# Reshaping a minibinder against a DUF1540 protein

The binder covered an acidic surface of loops and short helices on its target, a DUF1540 domain-containing protein from Eubacteriales. Glutamates dotted this patch, with small polar residues and exposed backbone between them. All structures and binding effects described here came from model predictions, and experiments might show otherwise.

Target sequence: MPKLNCCANNCTHNSENYCCRNQIDVGGENATHSGGTCCESFQESDGSFTNSIQSPNTNLSIACNATNCIHNSNCQCDAESVSVSGVSACTSEQTECSSFYAR

Starting binder sequence: RSRREEVELIRRRMLARRGRIDTKETEDAKGRFVRARARAGRRRLELHASLLRYENEARLNVYDNGRRRRATAAEAERALAELERLAALQ

Backbone model:
Amino acid sequence: MPKLNCCANNCTHNSENYCCRNQIDVGGENATHSGGTCCESFQESDGSFTNSIQSPNTNLSIACNATNCIHNSNCQCDAESVSVSGVSACTSEQTECSSFYAR
Amino acid sequence: RSRREEVELIRRRMLARRGRIDTKETEDAKGRFVRARARAGRRRLELHASLLRYENEARLNVYDNGRRRRATAAEAERALAELERLAALQ
Repeated sequence: MPKLNCCANNCTHNSENYCCRNQIDVGGENATHSGGTCCESFQESDGSFTNSIQSPNTNLSIACNATNCIHNSNCQCDAESVSVSGVSACTSEQTECSSFYAR
Repeated sequence: RSRREEVELIRRRMLARRGRIDTKETEDAKGRFVRARARAGRRRLELHASLLRYENEARLNVYDNGRRRRATAAEAERALAELERLAALQ
């Protein structure tokens, strides 16, 4: 499972650049570079924080349909580490997988 | 009408409803983005319109209780009408 650094600091699942989900979905079918990808699991925090308990993960499962990426193995990411960009994103389309590398 | 023109029209209609619907507009190096959202009871609905620099793509997405789907312009218009209805119930 990749180590994830996620810069999408407005995501409700983000905790100090870790993700509190056990799995994320990265979109980008037919992407030719990182700008065609996004974290489809992004959810904007609305400031109405619930008292839910979040457990941040250093490593997690990354399902990914960007099959042009060298790290994609059967729609799963097999990279050792992954970076997702999107500082101040308010939509998933403002995020991207910065570790994407086309075959 | 091109896909980008359809999305731009939806984007304008979303912005026209600011004040009635919780709407945010932003721009960054990736493009121009608008999202509108509303919640009533257990229903949460969001509509996102994105004009991307990547390949000049334009995208519409609807989140219905967290479930994301790519939307047509017609589906986005219906989602926007539903957002108005939900916002009135808040």

The 90-residue minibinder met the target with five strands and their connecting loops. Target Glu93 lay at the center, surrounded by binder Phe33, Ser50, Arg59, Asn61, Arg68 and Arg70, while target Glu44 formed salt bridges with binder Lys24, Arg35 and Arg37.

Each trial altered the reference, meaning the best design so far, and was compared with it. All substitutions were in the binder.

## 1. Ser50→Ile

Ser50, on strand 3, rested against target Glu93. Replacing it with isoleucine was computed to be highly unfavorable. The variant had no reliable placement on the target, perhaps because a branched, nonpolar side chain crowded the charged glutamate.

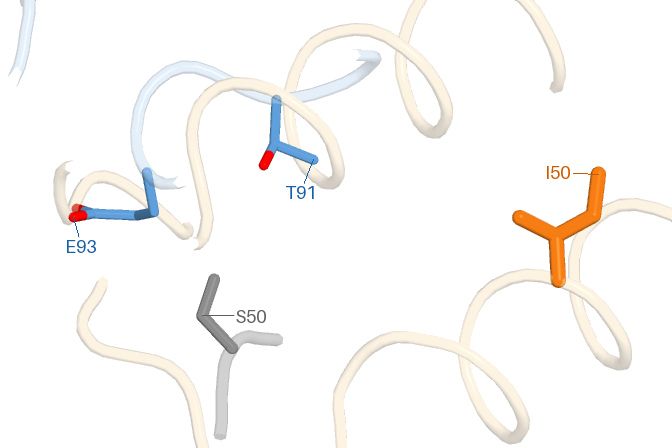
Ser50→Ile overlaid on the reference pose, with the old side chain in gray, the new one in orange, and target Thr91 and Glu93 in blue. Throughout, dashed lines are the polar contacts of just the one model drawn; only those that persist from model to model count as bonds in the text.

## 2. Arg68→Gln

On strand 5, Arg68 formed salt bridges with target Glu40 and Glu93 and a hydrogen bond to Ser92. With glutamine there, computed binding went up, and this variant became the reference. Gln68 still lay against Glu40 and bonded to Ser92, while binder Arg39 gained a salt bridge with target Asp46. A shorter polar side chain apparently sufficed, possibly because other arginines already balanced Glu93.

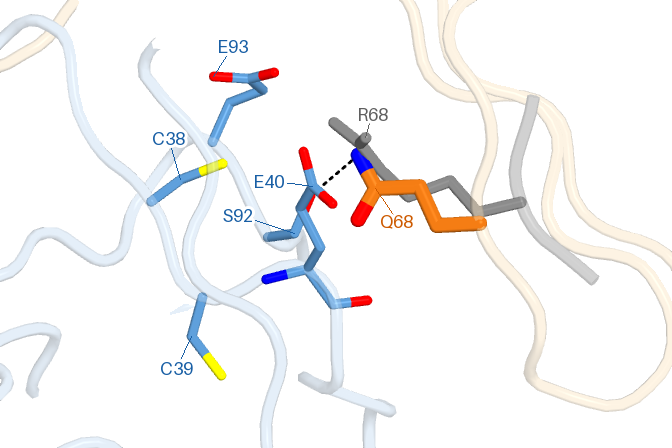
Arg68→Gln beside target Glu40, Ser92 and Glu93.

## 3. His48→Asn

His48, on strand 3, leaned on target Thr91. Asparagine was predicted to destabilize the complex severely. No dependable binding arrangement emerged, and the original contact alone did not explain so large a loss.

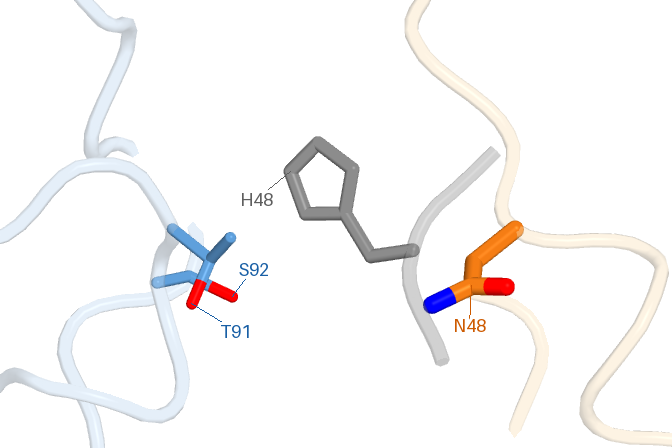
His48→Asn laid onto the reference pose near target Thr91 and Ser92.

## 4. Phe33→Leu

The ring of Phe33, on strand 2, covered target Glu93 and Gln94. The leucine variant was far inferior by the score and could not be positioned with confidence. Leucine is also hydrophobic, so the ring's broad, flat shape probably mattered.

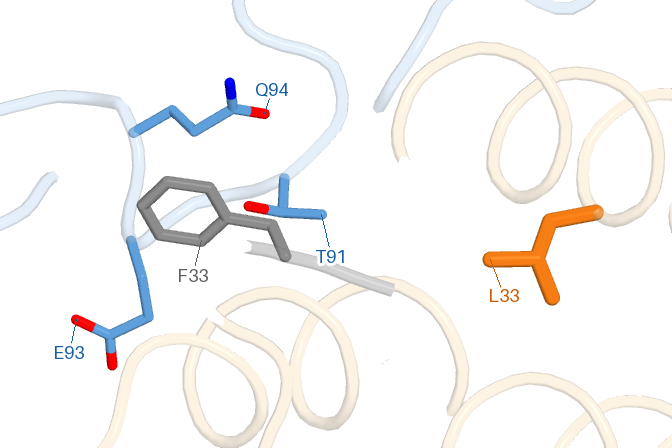
Phe33→Leu superimposed on the reference pose, with target Thr91, Glu93 and Gln94.

## 5. Asp28→Arg

Asp28, on strand 1, made a hydrogen bond to target Gln94. Computed binding went down sharply with arginine, and the binding mode became uncertain. Exchanging a short hydrogen-bond acceptor for a long, positive donor likely spoiled that pairing.

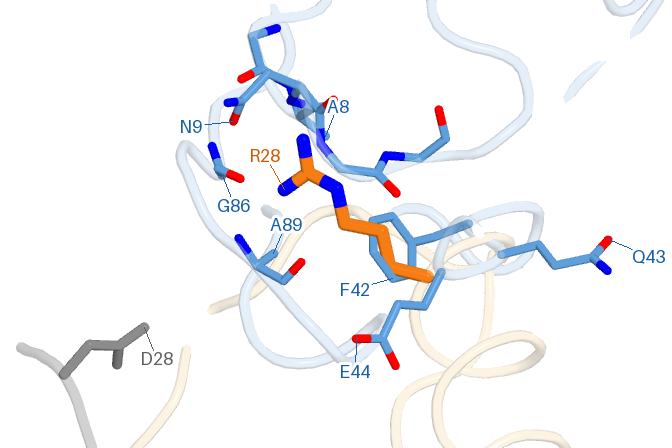
Arg28 of the Asp28→Arg variant laid onto the reference pose, with target residues including Asn9, Phe42 and Glu44.

## 6. Tyr54→His and Gln68→Glu

Loop residue Tyr54 hydrogen-bonded to target Thr32 and lay across His33, Gly35 and Gly36; binder Gln68 touched target Glu40 and Ser92. Together, the substitutions were computed to be unfavorable. His54 bonded to and touched only His33, while Glu68 kept the Ser92 bond but left Glu40. The salt bridge from binder Arg39 also disappeared. Reduced loop coverage or added negative charge could have been responsible, but this trial could not separate them.

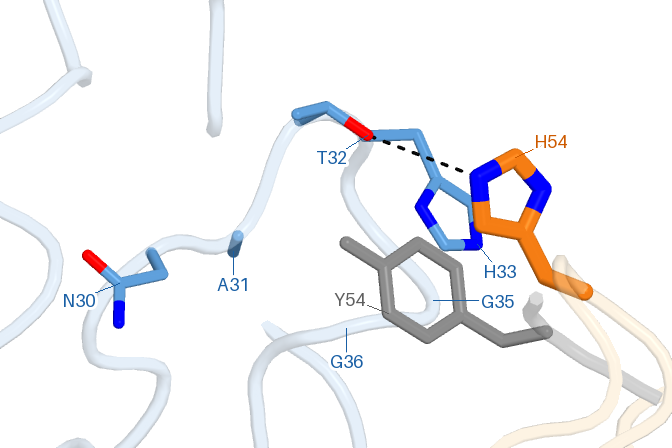
Tyr54→His from the paired substitution, near target Thr32, His33, Gly35 and Gly36.

## 7. Tyr54→Gln

Glutamine next replaced the tyrosine that spanned target Thr32, His33, Gly35 and Gly36. The change was predicted to be strongly destabilizing, and no convincing complex was found. A flexible amide may have fitted this shallow surface poorly, although the size of the loss remained unexplained.

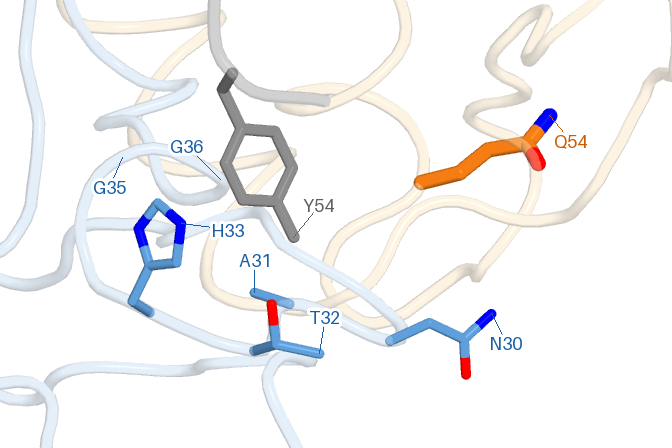
Tyr54→Gln overlaid on the reference pose by target Thr32, His33 and Gly35.

## 8. Lys30→Asn

From a binder loop, Lys30 bonded to the backbone of target Glu93 and Thr95 and touched Gln94. Asparagine sent computed binding steeply down, leaving no trustworthy pose. It probably lacked the reach and positive charge that suit lysine to backbone carbonyls.

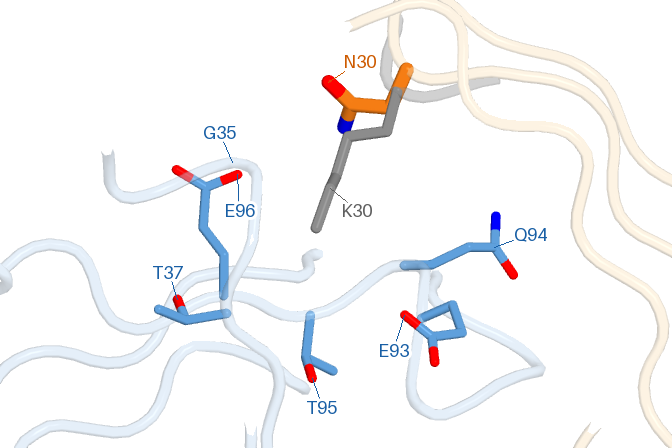
Lys30→Asn placed on the reference pose, with target Glu93, Gln94, Thr95 and Glu96.

## 9. Gln68→Glu and Arg70→Lys

On strand 5, Gln68 contacted target Glu40 and Ser92, and Arg70 formed a salt bridge with target Glu93. Computed binding stayed about level after both were replaced, so the reference was retained. Glu68 sat close to the like-charged Glu40, and Lys70 gave up Glu93 to graze target Glu29. Binder Lys30 gained packing against Glu93, but the contacts did not clearly explain the tolerance.

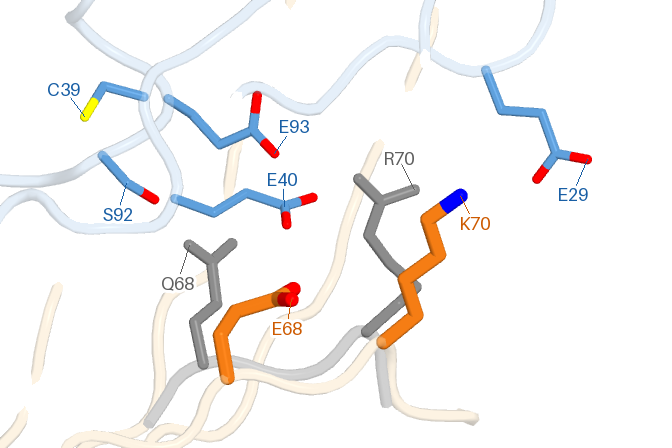
Gln68→Glu and Arg70→Lys among target Glu29, Glu40, Ser92 and Glu93.

## 10. Tyr63→Arg

Tyr63, on strand 4, hydrogen-bonded to target Ser92. By the score, arginine was greatly inferior, and the binder's position was left in doubt. The rigid ring may have held its hydroxyl in a way that a flexible arginine could not imitate.

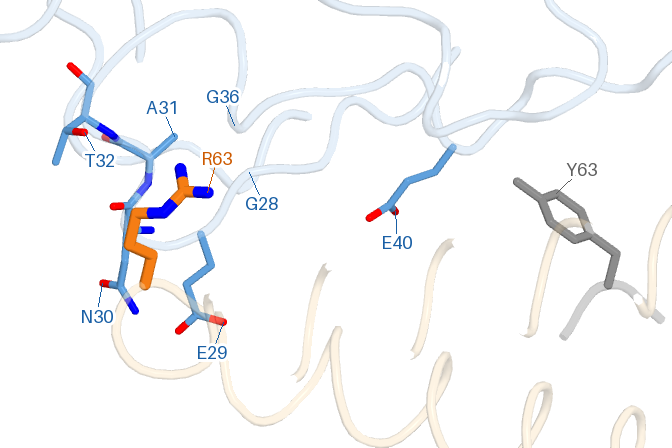
Tyr63→Arg laid onto the reference pose, with target residues including Glu29, Thr32 and Glu40.

## 11. Asn61→Tyr

Asn61, also on strand 4, offered a hydrogen bond to target Glu93. Tyrosine here was computed to be very unfavorable. It still bonded to Glu93 and pressed against it, but binder Arg70 lost its salt bridge. Since trial 9 had tolerated losing that bridge, crowding by the large ring seemed the likelier cause.

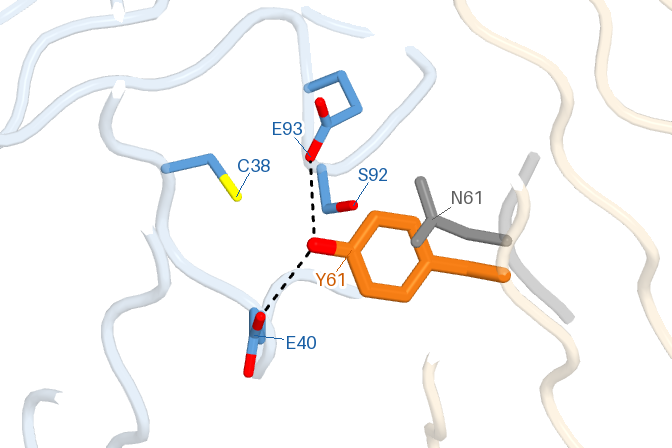
Asn61→Tyr next to target Glu40, Ser92 and Glu93.

## 12. Arg37→Ala and Leu52→Glu

Arg37, on strand 2, paired with target Glu44, whereas Leu52, on strand 3, only brushed target Glu93. The combination was predicted to destabilize the complex greatly and yielded no credible bound structure. Removing a salt bridge, placing an acid near Glu93, or both could have been the cause.

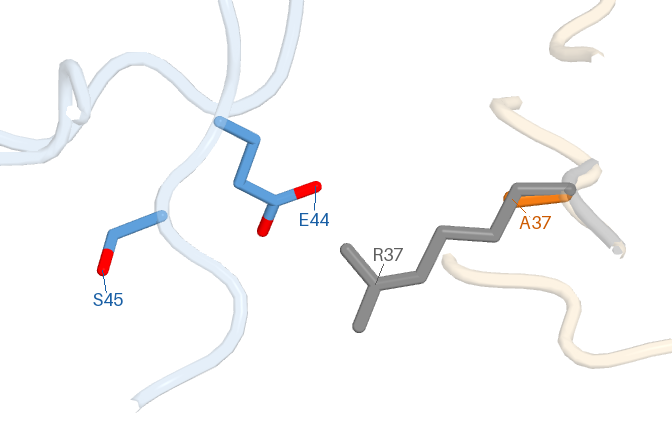
Arg37→Ala superimposed on the reference pose near target Glu44 and Ser45.

## 13. Thr26→Met

Thr26, on strand 1, sat against target Cys90 and hydrogen-bonded to Gln94. With methionine, computed binding went far down, and the binder found no well-defined position. The longer side chain lacked a hydroxyl and may also have been too large for the space.

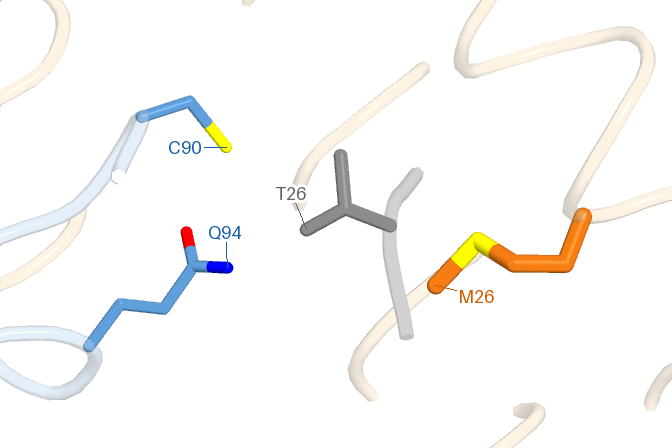
Thr26→Met overlaid on the reference pose beside target Cys90 and Gln94.

## 14. Ser50→Thr

Threonine added a methyl group to the serine adjoining target Glu93. The substitution was computed to be strongly unfavorable. Thr50 still touched Glu93, and binder His48 gained a hydrogen bond to it, but binder Arg59 and Arg70 lost their salt bridges. Together with the isoleucine result, this suggested that branching at position 50 disturbed the network around the glutamate.

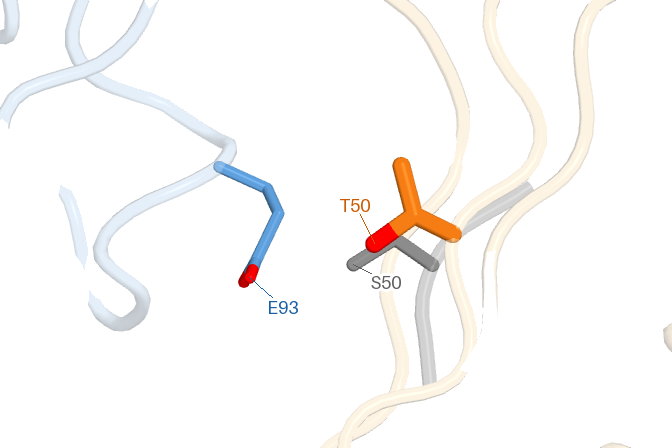
Ser50→Thr against target Glu93.

## 15. Tyr54→His

This time histidine alone replaced Tyr54, which had bonded to target Thr32 and covered His33, Gly35 and Gly36. The variant was inferior by the score. His54 again engaged only His33, suggesting that this substitution could account for the decline in trial 6 without help from Glu68.

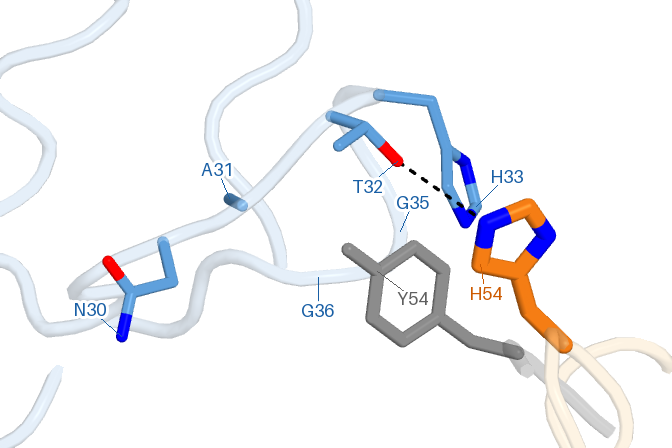
Tyr54→His alone, with target Thr32, His33, Gly35 and Gly36.

## 16. Phe33→Gln

Glutamine took the place of the ring lying over target Glu93 and Gln94. A large destabilization was predicted, with no secure placement of the binder. Both a polar and an aliphatic replacement had now fared badly, strengthening the inference that this site preferred an aromatic face.

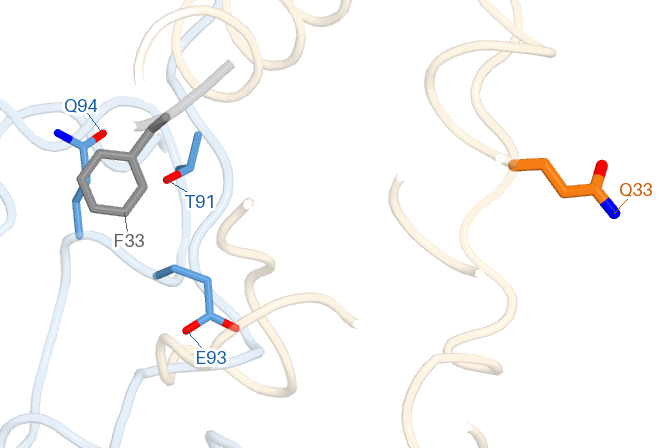
Phe33→Gln placed on the reference pose near target Thr91, Glu93 and Gln94.

## 17. His48→Ser and Tyr54→Thr

Small hydroxyl-bearing residues replaced His48, which touched target Thr91, and Tyr54, which covered the target stretch from Thr32 to Gly36. The pair was computed to be roughly neutral, and the reference stood. Both new side chains made only glancing contact, but binder Lys30 and Glu55 gained hydrogen bonds to the backbone of target Gly35 and Gly36, respectively. These bonds may have compensated, and evidently neither ring was indispensable in this combination.

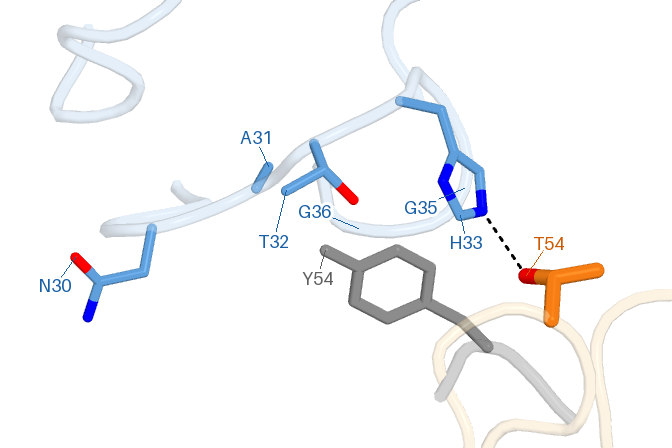
Tyr54→Thr near target Thr32, His33, Gly35 and Gly36.

## 18. Glu55→Lys and Gln68→His

Loop residue Glu55 scarcely reached target Thr32, while Gln68 lay against target Glu40 and bonded to Ser92. The two substitutions were predicted to stabilize the complex, and both were carried forward. Lys55 settled against Thr32 and hydrogen-bonded to it; His68 kept the Glu40 contact but lost the Ser92 bond. The added loop contact and a more positive charge plausibly suited the acidic target, though neither substitution was tested alone.

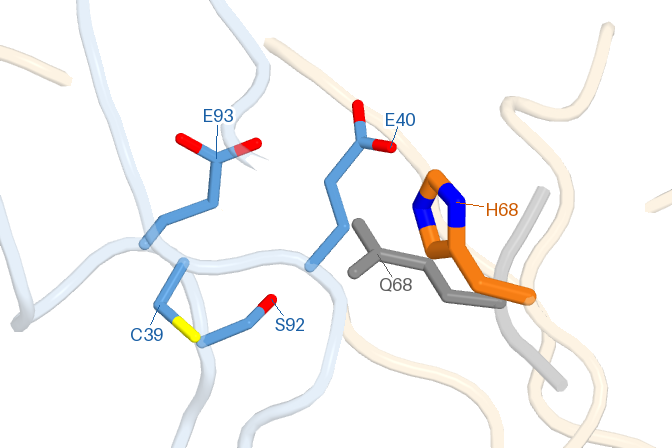
Gln68→His beside target Glu40, Ser92 and Glu93.

## The resulting design

The best design overall came from trial 18. It was superior to the start by the score and differed from it by Glu55→Lys and Arg68→His, the latter reached by way of glutamine. Its interface was predicted with confidence.

Final binder sequence: RSRREEVELIRRRMLARRGRIDTKETEDAKGRFVRARARAGRRRLELHASLLRYKNEARLNVYDNGRHRRATAAEAERALAELERLAALQ

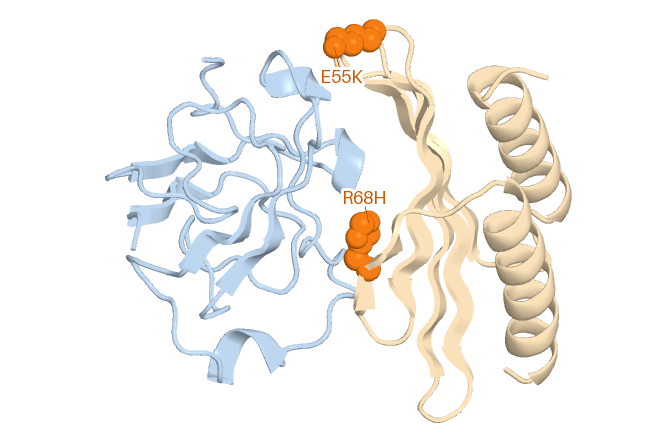
The whole final complex, with the target in pale blue, the binder in pale orange, and the substituted Lys55 and His68 side chains as orange spheres.

## What this target wanted from a binder

The predictions favored a closely fitted setting for target Glu93 and Gln94. On the binder, that meant an aromatic ring at 33, a small unbranched serine at 50, a compact amide at 61 and nearby positive charge such as Arg59. Short hydrogen-bonding residues at 26 and 28 served Gln94, a long lysine at 30 reached the target backbone, and tyrosine at 63 met target Ser92. Basic residues at 24, 35 and 37 faced target Glu44, although their individual contributions were not isolated.

Predicted gains came from binder positions 55 and 68: glutamine at 68, and then histidine there together with lysine at 55. His48 and Tyr54 were best retained, since each single replacement tried lowered computed binding, even though serine and threonine together were tolerated. Above all, the predictions argued against adding bulk or branching at 50 and 61, removing the rings at 33 and 63, shortening Lys30, or lengthening the short polar side chains beside target Gln94.